The binder covers a patch of the transcriptional repressor TrpR from Pseudomonadota made of helical faces and a short loop, where nonpolar side chains lie beside polar and positively charged ones. The design is an antibody Fv, numbered sequentially along each chain. All structures and outcomes here come from a structure prediction model, and real binding may differ.

Target sequence: MNTNNPEQIALLDHLLTAQSRTEMAHCLEQLLTPSEYEEIVKRLQIFRMLVQGVPQRKIAEQLGVGIATVSRGARALKDD

Starting design: VH: QVQLVQSGAEVKKPGSSVKVSCKASGGNSNGLIISWVRQAPGQGLEWMGGILMKLRVSNYAQKFQGRVTITADESSAYMELSSLRSEDTAVYYCATGRLLRSAMMLQYWGQGTLVTVSS VL: DIQMTQSPSTLSASVGDRVTITCRASQNIDDYLAWYQQKPGKAPNLLIYKASTLLTGVPSRFSGSGSGTEFTLTISSLQPDDLATYYCQQHNNEYTFGQGTKVEVK

This is the structural model for those sequences.
């Protein structure tokens, strides 16, 4: 996606006003539904577990998500 | 095919820090997870942690949590180990592989970097 | 964490012998096990992943078997090029390596 978009810059500037975890959590909760927020949290967990070498099926099992959710995160890494 | 080239050997005093680099070439580095594995003289292999290069997301083995920091730029990963002790004397390897559908295999290894910690 | 125990620690064999190395996991790791070969002064080389899948280019005399907690690496006919230390490694959770098995020629 080409990022000349001033609305994307405004989002980033809004997030950058947060000076603590509490303020950042508030910023994110204002913009996201609870489901959207949980999805982002799980996406980061998936990446951290991939770094630990955890197989994708085990990641899905441990996080209680479908294998498709884990696979979407893993595709950002460009498989062979 | 990925090639990993590490920085040269270092001699350090107890209590100091060391930073070892690992340059990846010969492939798409955006999808790489670089792991750090060490081997003390005459001993086995020990995973320290790793980093997903594209996203700069790192994770560490519990034993090293708090002493190790793994970072990356566009083509290199860096491992910094602080509060060095004599038992940290080891060869430090970076390693990576292809992300197969189920897991990352450590198929490609750097040449190793000897870090000697002595008084 | 998951502990990996190899046996034997050292193995002497003649060229042409069948060599068997075992690896035991402290808990079930399904088939998330790899085998590496390391020659003196060199980095480890991956031989086998998912317990039994040979990496492309690895000679067919190498084979792996097992699942759960018991795993075996077999060299069907030992060659001089196979003198090395062999490590098993689980990747069910973090990477944990066995202590190694050194293979020597008589």
């Amino acid at each position: 996606m080409n990022t000349n978009n001033p609305e994307q810059i405004a989002l980033l500037d809004h997030l950058l006003t947060a000076q603590s975890r509490t303020e950042m959590a508030h910023c994110l909760e204002q913009l996201l539904t609870p489901s959207e927020y949980e999805e982002i949290v799980k996406r980061l967990q998936i990446f951290r577990m991939l770094v630990q070498g955890v197989p994708q099926r085990k990641i899905a099992e441990q996080l209680g998500v479908g294998i498709a959710t884990v696979s979407r995160g893993a595709r950002a890494l460009k498989d062979d | 095919q990925v090639q990993l080239v590490q920085s040269g050997a270092e001699v350090k005093k107890p209590g100091s820090s060391v930073k070892v680099s690992c340059k990846a070439s010969g492939g798409n580095s955006n999808g790489l997870i670089i792991s750090w594995v060490r081997q003390a003289p005459g001993q086995g292999l020990e995973w320290m942690g790793g980093i997903l290069m594209k996203l700069r997301v790192s994770n560490y083995a519990q034993k090293f949590q708090g002493r190790v920091t793994i970072t990356a730029d566009e083509s290199s990963a860096y491992m910094e180990l602080s509060s060095l002790r004599s038992e940290d004397t080891a060869v430090y390897y970076c390693a990576t592989g292809r992300l197969l559908r189920s897991a990352m295999m450590l198929q490609y290894w750097g040449q190793g970097t000897l870090v000697t910690v002595s008084s | 964490d998951i502990q990996m125990t190899q046996s034997p620690s050292t193995l002497s064999a003649s060229v042409g012998d069948r060599v068997t190395i075992t690896c035991r996991a402290s808990q079930n790791i399904d088939d998330y096990l790899a085998w590496y070969q390391q020659k003196p002064g060199k980095a480890p080389n991956l031989l086998i992943y998912k317990a039994s899948t040979l990496l492309t280019g690895v000679p067919s005399r190498f084979s792996g078997s097992g699942s759960g907690t018991e795993f075996t690496l077999t060299i069907s006919s030992l060659q001089p090029d196979d003198l090395a230390t062999y490590y098993c490694q689980q990747h069910n959770n973090e990477y944990t390596f066995g202590q190694g098995t050194k293979v020597e020629v008589k």

Each variant is compared with the baseline, the best design so far, and its substitutions are carried forward only if it ranks better.

The first variant is heavy-chain G50→D + L55→R + S58→N + light-chain Y95→I. Heavy-chain G50 grazes target V51, L55 rests on target F47, and the S58 backbone hydrogen-bonds to target R48, while light-chain Y95 covers target Q52 and G53. It ranks far worse, with no reliable binding pose. Charges beside nonpolar target residues may be costly, though no substitution is tested alone.

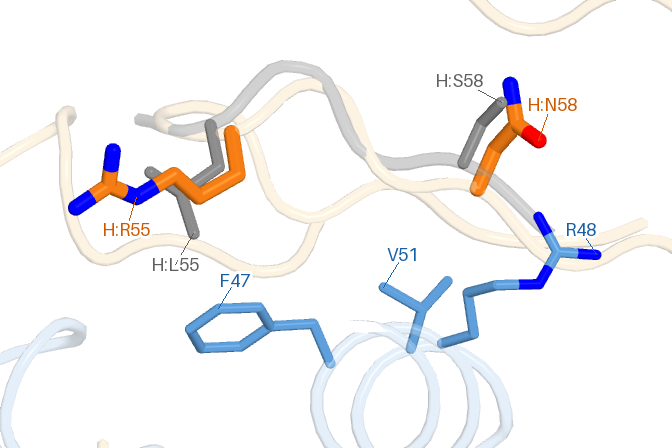
Heavy-chain L55→R + S58→N overlaid on the baseline pose near target F47, R48 and V51, with old side chains gray, new ones orange and target residues blue. Dashes in these pictures mark polar contacts in a single prediction; the text follows the consensus of the predictions, so the two can differ.

Heavy-chain G50→M + L52→V alters the glycine near target V51 and a CDR-H2 leucine that contacts target F47 and L77. The predicted loss is large, and the model cannot place the binder with confidence. Methionine may crowd the glycine's space, or valine may be too short.

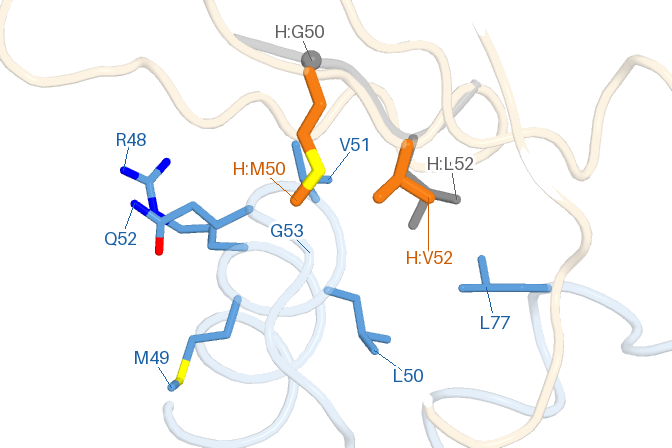
Heavy-chain G50→M + L52→V overlaid on the baseline pose near target L50, V51 and L77.

In heavy-chain G50→Y + L55→Y + R98→G + light-chain Y32→N, the old residues meet, respectively, target V51 (lightly), F47, D80, and P55 with K58. This variant ranks much worse and has no dependable pose. Every replacement of heavy-chain G50 has accompanied such a loss, suggesting little room there, although other substitutions are always present.

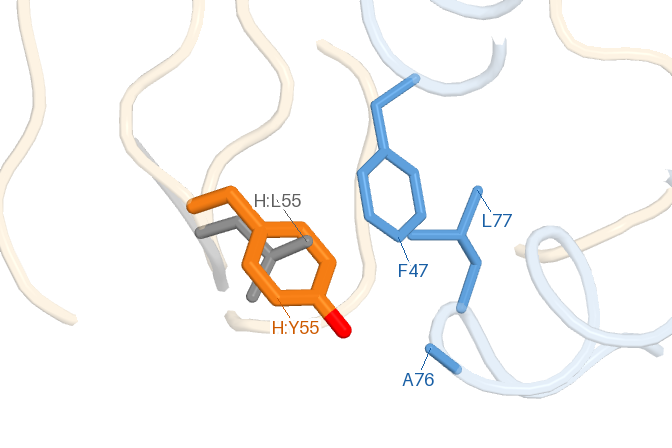
Heavy-chain L55→Y overlaid on the baseline pose near target F47, A76 and L77.

Heavy-chain L52→P + S102→T replaces the leucine against target F47 and L77 and a CDR-H3 serine that shares a backbone hydrogen bond with target Q56. The pair is predicted to weaken binding sharply, leaving the pose uncertain. Proline may distort CDR-H2, and branched threonine could disturb the backbone pairing.

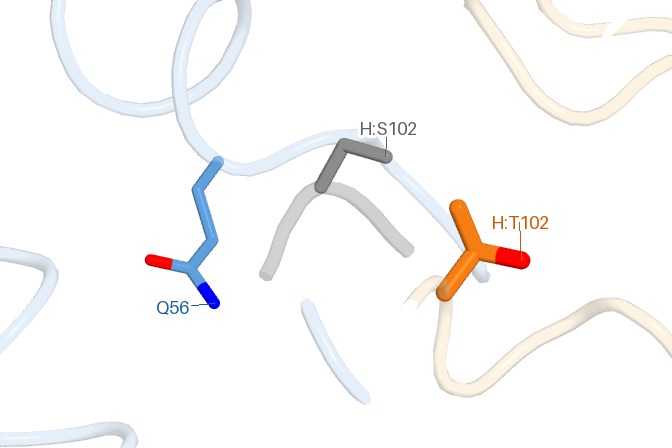
Heavy-chain S102→T overlaid on the baseline pose beside target Q56.

Next is heavy-chain L52→I + K54→I + light-chain H91→N + N92→Y. Heavy-chain L52 contacts target F47 and L77, and K54 hydrogen-bonds to the target A76 backbone; the light-chain pair skims the target between G53 and K58. The result is a large predicted loss without a credible pose. Isoleucine cannot reproduce the lysine's hydrogen bond, and tyrosine may crowd the target loop, but the cause is unresolved.

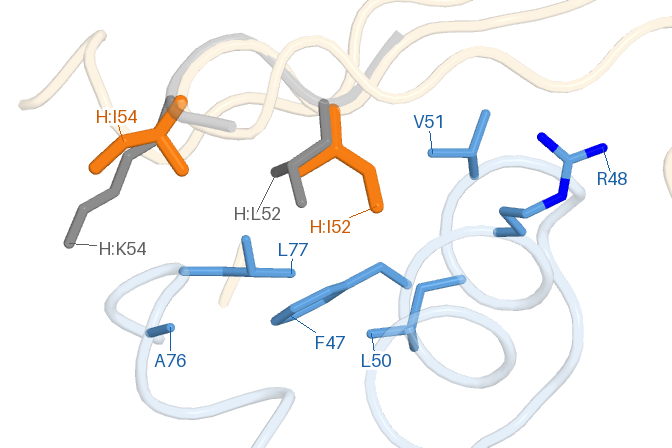
Heavy-chain L52→I + K54→I overlaid on the baseline pose near target F47, A76 and L77.

Heavy-chain G31→D + S58→Y involves a glycine that brushes target L77 and the serine whose backbone binds target R48. The ranking is essentially unchanged. The aspartate only grazes target A76 and L77, and the tyrosine retains the hydrogen bond, presumably because it requires only the backbone.

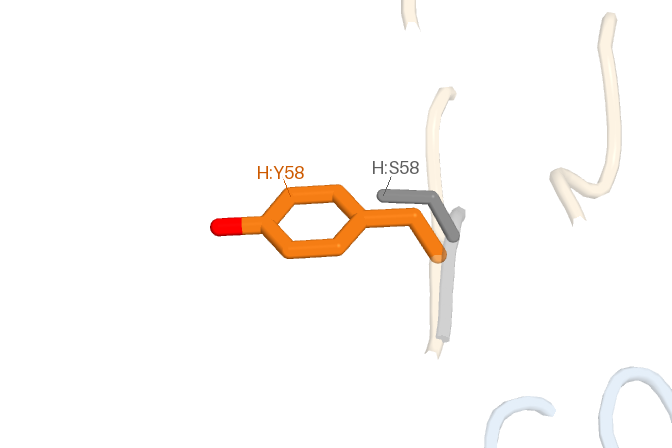
Heavy-chain S58→Y, with no target residue near enough to be drawn.

Heavy-chain G31→A + light-chain Y95→Q changes the same glycine near target L77 and the tyrosine over target Q52 and G53. It ranks level with the baseline. The alanine skims target L77 and K78. The glutamine contacts target Q52 and hydrogen-bonds to its backbone, while light-chain E94 loses its hold on that residue, so the changes may cancel.

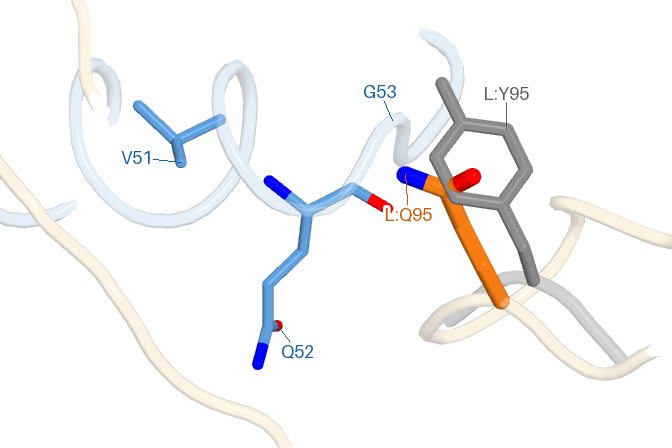
Light-chain Y95→Q beside target V51, Q52 and G53.

Another variant is heavy-chain I51→P + light-chain Y32→F + N92→G + N93→L. Heavy-chain I51 lightly touches target V51, light-chain Y32 lies against target P55 and K58, and the asparagines skim the region around target V54. It ranks far worse, and no trustworthy pose emerges. Proline and glycine may reshape the binder's loops; the old contacts alone do not explain the loss.

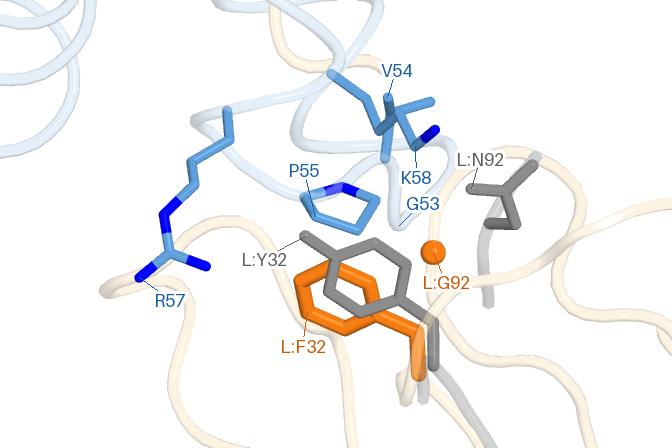
Light-chain Y32→F + N92→G overlaid on the baseline pose near target V54, P55 and K58.

In heavy-chain G31→L + S102→G + A103→V + light-chain E94→K, the original residues respectively graze target L77, pair with the Q56 backbone, rest on P55, and both touch Q52 and bond to its backbone. There is no clear predicted gain or loss. The latter three positions keep their contacts, consistent with backbone bonds tolerating different side chains. The leucine reaches target L77 and K78, and light-chain N93 engages target Q52 and V54, while heavy-chain N59 trades a hydrogen bond to target R48 for one to Q52.

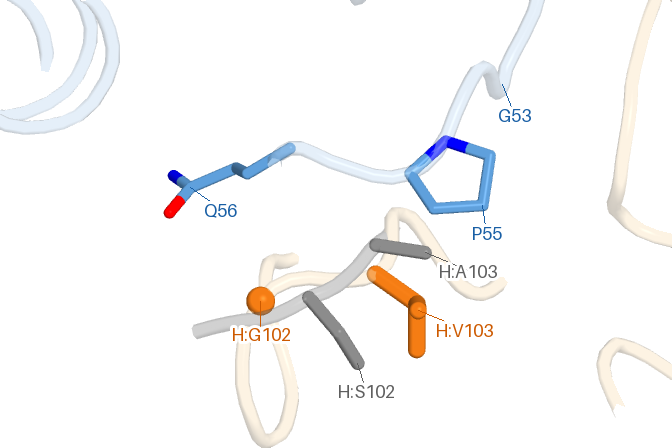
Heavy-chain S102→G + A103→V near target G53, P55 and Q56.

Heavy-chain S102→D + M104→F changes the serine paired with target Q56 and a methionine with no consistent target contact. This is predicted to strengthen binding, and the variant becomes the baseline. The aspartate keeps the backbone bond and now lies against target P55 and Q56, while the phenylalanine reaches target L50. The backbone bond to target Q52 shifts from light-chain E94 to Y95. Fuller packing by CDR-H3 probably helps, though the two contributions cannot be separated.

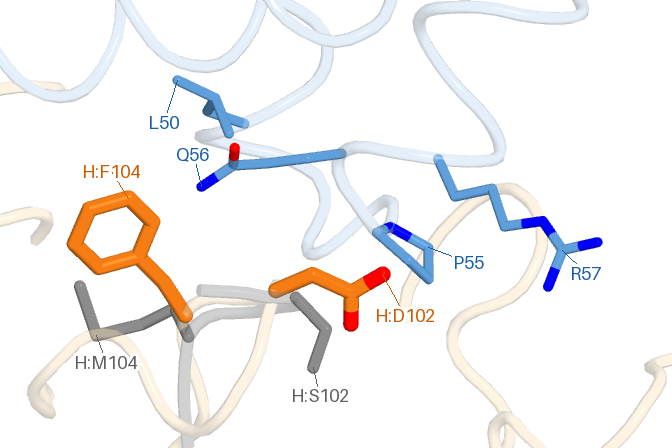
Heavy-chain S102→D + M104→F near target L50, P55, Q56 and R57.

Heavy-chain G31→S + L32→G + L52→I + V57→I follows. Heavy-chain G31 brushes target L77, L32 has no stable contact, L52 meets target F47 and L77, and V57 meets target L44, F47 and R48. The variant ranks better, and all four substitutions are carried forward. Heavy-chain I52 adds target V51, I57 keeps target L44 and F47, and positions 31 and 32 make no lasting contact. Target L77 gains heavy-chain I33 and F104 as partners and loses K54. A closer nonpolar fit is the likely benefit, and heavy-chain L52→I is evidently acceptable here despite its presence in an earlier loss.

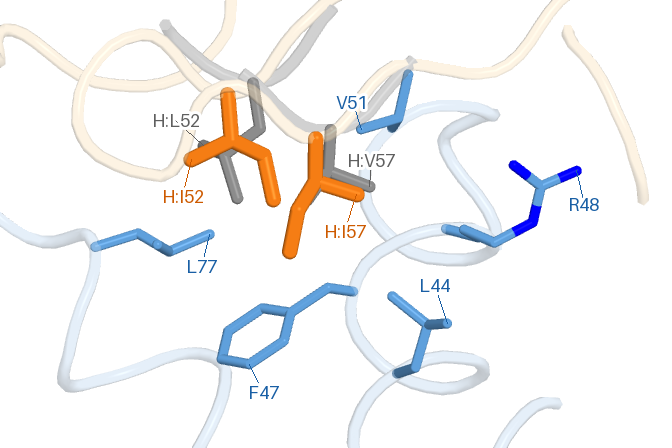
Heavy-chain L52→I + V57→I near target L44, F47, V51 and L77.

Heavy-chain R98→F + light-chain Y32→F + E94→P + Y95→F alters an arginine now without regular contact and light-chain residues that touch, respectively, target P55, Q52, and Q52 with G53. A predicted loss results. The light-chain contacts mostly survive, including the backbone bond from position 95, though F95 no longer rests on target Q52. Heavy-chain D102, however, lets go of target P55 and Q56, suggesting an indirect cost through displacement of CDR-H3.

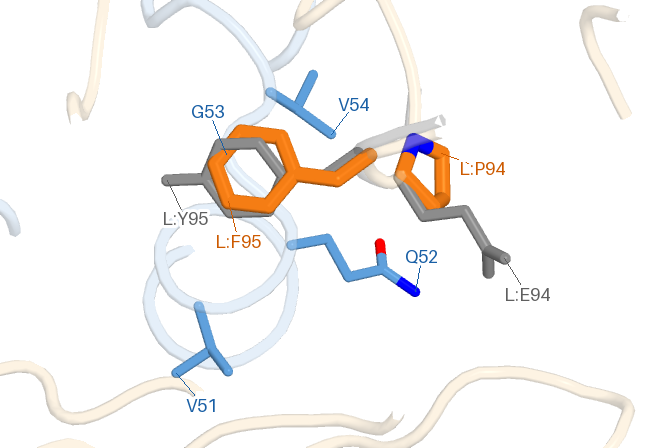
Light-chain E94→P + Y95→F near target Q52, G53 and V54.

Heavy-chain I33→E + D102→W replaces the isoleucine on target V51 and L77 and the aspartate on target P55 and Q56. The variant ranks much worse, with no convincing pose. Burying a carboxylate against nonpolar residues is probably unfavorable, and tryptophan may be too bulky.

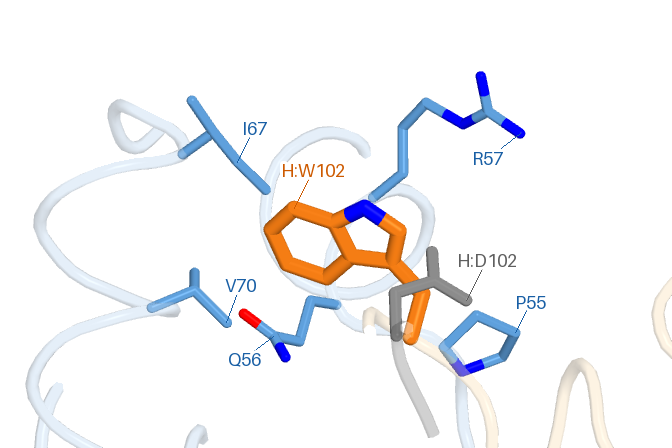
Heavy-chain D102→W overlaid on the baseline pose near target P55, Q56, R57, I67 and V70.

Heavy-chain N28→S + S58→T concerns an asparagine with no persistent contact and the serine bonded to target R48. Predicted binding stays about the same. The new serine likewise makes no steady contact, and the threonine preserves the backbone bond, as tyrosine does.

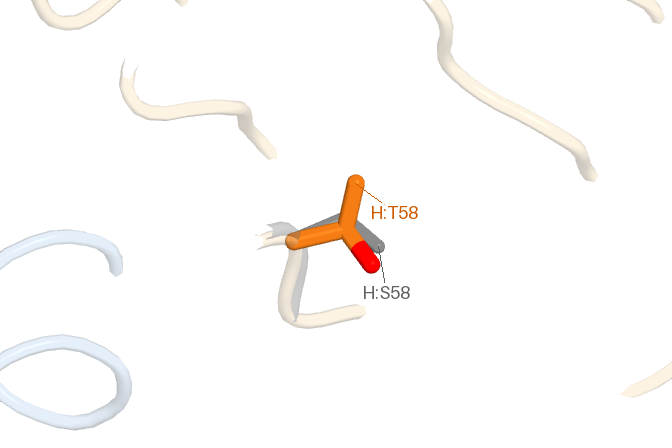
Heavy-chain S58→T, with no target residue close enough to appear.

Heavy-chain I52→L + N59→W reverts the isoleucine on target F47, V51 and L77 and replaces an asparagine that hydrogen-bonds to the side chain and backbone of target R48 and touches V51 and Q52. It ranks worse. The leucine loses target V51, and the tryptophan touches target V51 and Q52 without bonding to R48. Heavy-chain W47 also leaves the target, and I57 shifts from target L44 toward R48. New light-chain hydrogen bonds to target Q52 apparently do not compensate.

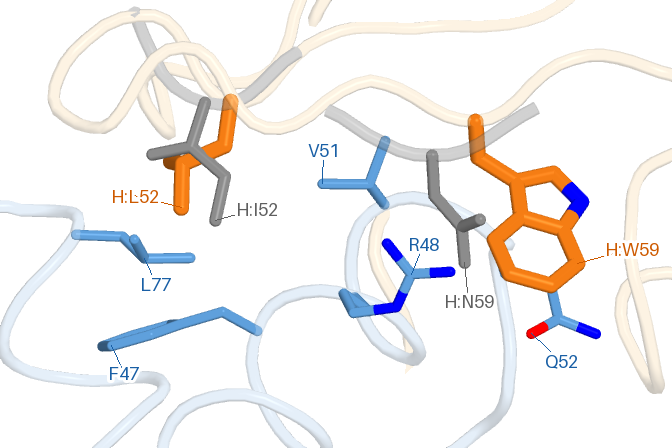
Heavy-chain I52→L + N59→W near target F47, R48, V51, Q52 and L77.

In heavy-chain I52→H + L55→F + light-chain H91→N + N93→D, both heavy-chain residues contact target F47, with I52 also on target V51 and L77. Light-chain H91 hydrogen-bonds to the target G53 backbone, and N93 grazes target Q52 and V54. Binding is predicted to weaken greatly, and the pose becomes unreliable. Polar histidine may suit the nonpolar patch poorly, and light-chain H91→N again accompanies a large loss, but neither is isolated.

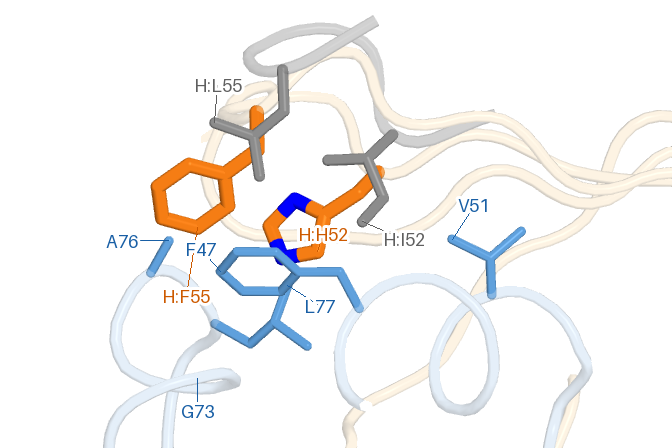
Heavy-chain I52→H + L55→F overlaid on the baseline pose near target F47, V51, A76 and L77.

Heavy-chain L55→Y + L99→V changes the leucine on target F47 and another that just reaches target Q56. The ranking holds steady. The tyrosine contacts target F47 and A76, and the valine contacts target L77 and D79. These additions may be offset as heavy-chain K54 loses its bond to target A76 and F104 leaves target L50.

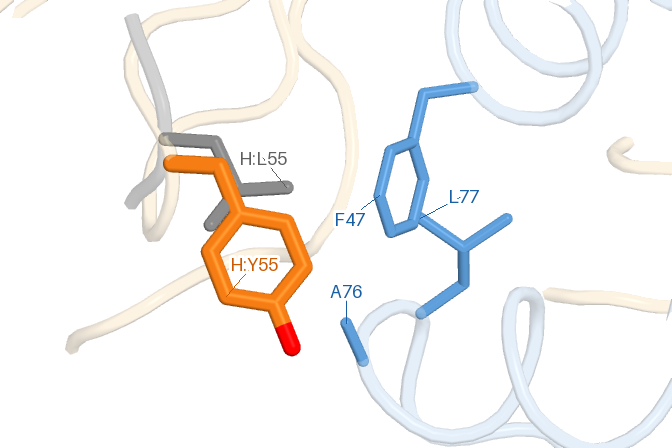
Heavy-chain L55→Y near target F47, A76 and L77.

The best design overall carries heavy-chain G31→S + L32→G + L52→I + V57→I + S102→D + M104→F. It ranks far better than the start, and its predicted interface is moderately confident.

Final design: VH: QVQLVQSGAEVKKPGSSVKVSCKASGGNSNSGIISWVRQAPGQGLEWMGGIIMKLRISNYAQKFQGRVTITADESSAYMELSSLRSEDTAVYYCATGRLLRDAFMLQYWGQGTLVTVSS VL: DIQMTQSPSTLSASVGDRVTITCRASQNIDDYLAWYQQKPGKAPNLLIYKASTLLTGVPSRFSGSGSGTEFTLTISSLQPDDLATYYCQQHNNEYTFGQGTKVEVK

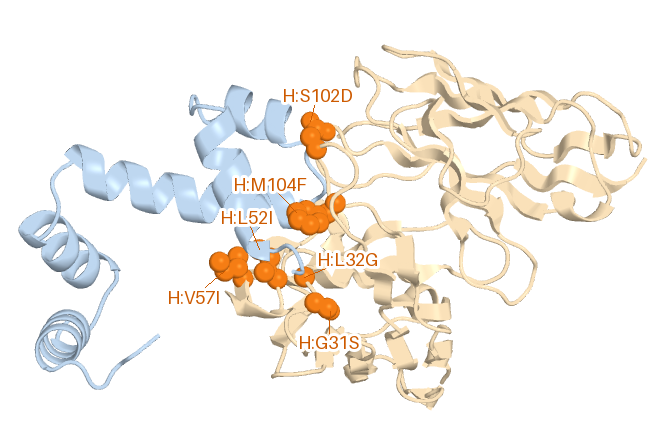
The whole final complex, with the target pale blue, the binder pale orange and side chains that differ from the start as orange spheres.

The predictions favor nonpolar coverage of target L44, F47, L50, V51 and L77, supplied by isoleucines at heavy-chain 33, 52 and 57, leucine or tyrosine at 55, and phenylalanine at 104. Around this patch they favor hydrogen bonds from heavy-chain N59 to target R48, heavy-chain K54 to target A76, and light-chain H91 to target G53. Backbone bonds from heavy-chain 58 and 102 and light-chain 95 hold target R48, Q56 and Q52, respectively, with aspartate at heavy-chain 102 adding packing. The best design also keeps light-chain Y32 on target P55 and a salt bridge from light-chain D30 to target K58.

Heavy-chain 31 and 58 tolerate varied side chains. Although the evidence comes from combined substitutions, the predictions argue against enlarging heavy-chain G50, putting proline in CDR-H2, placing charged or polar groups against the nonpolar patch, or introducing tryptophan at heavy-chain 59 or 102.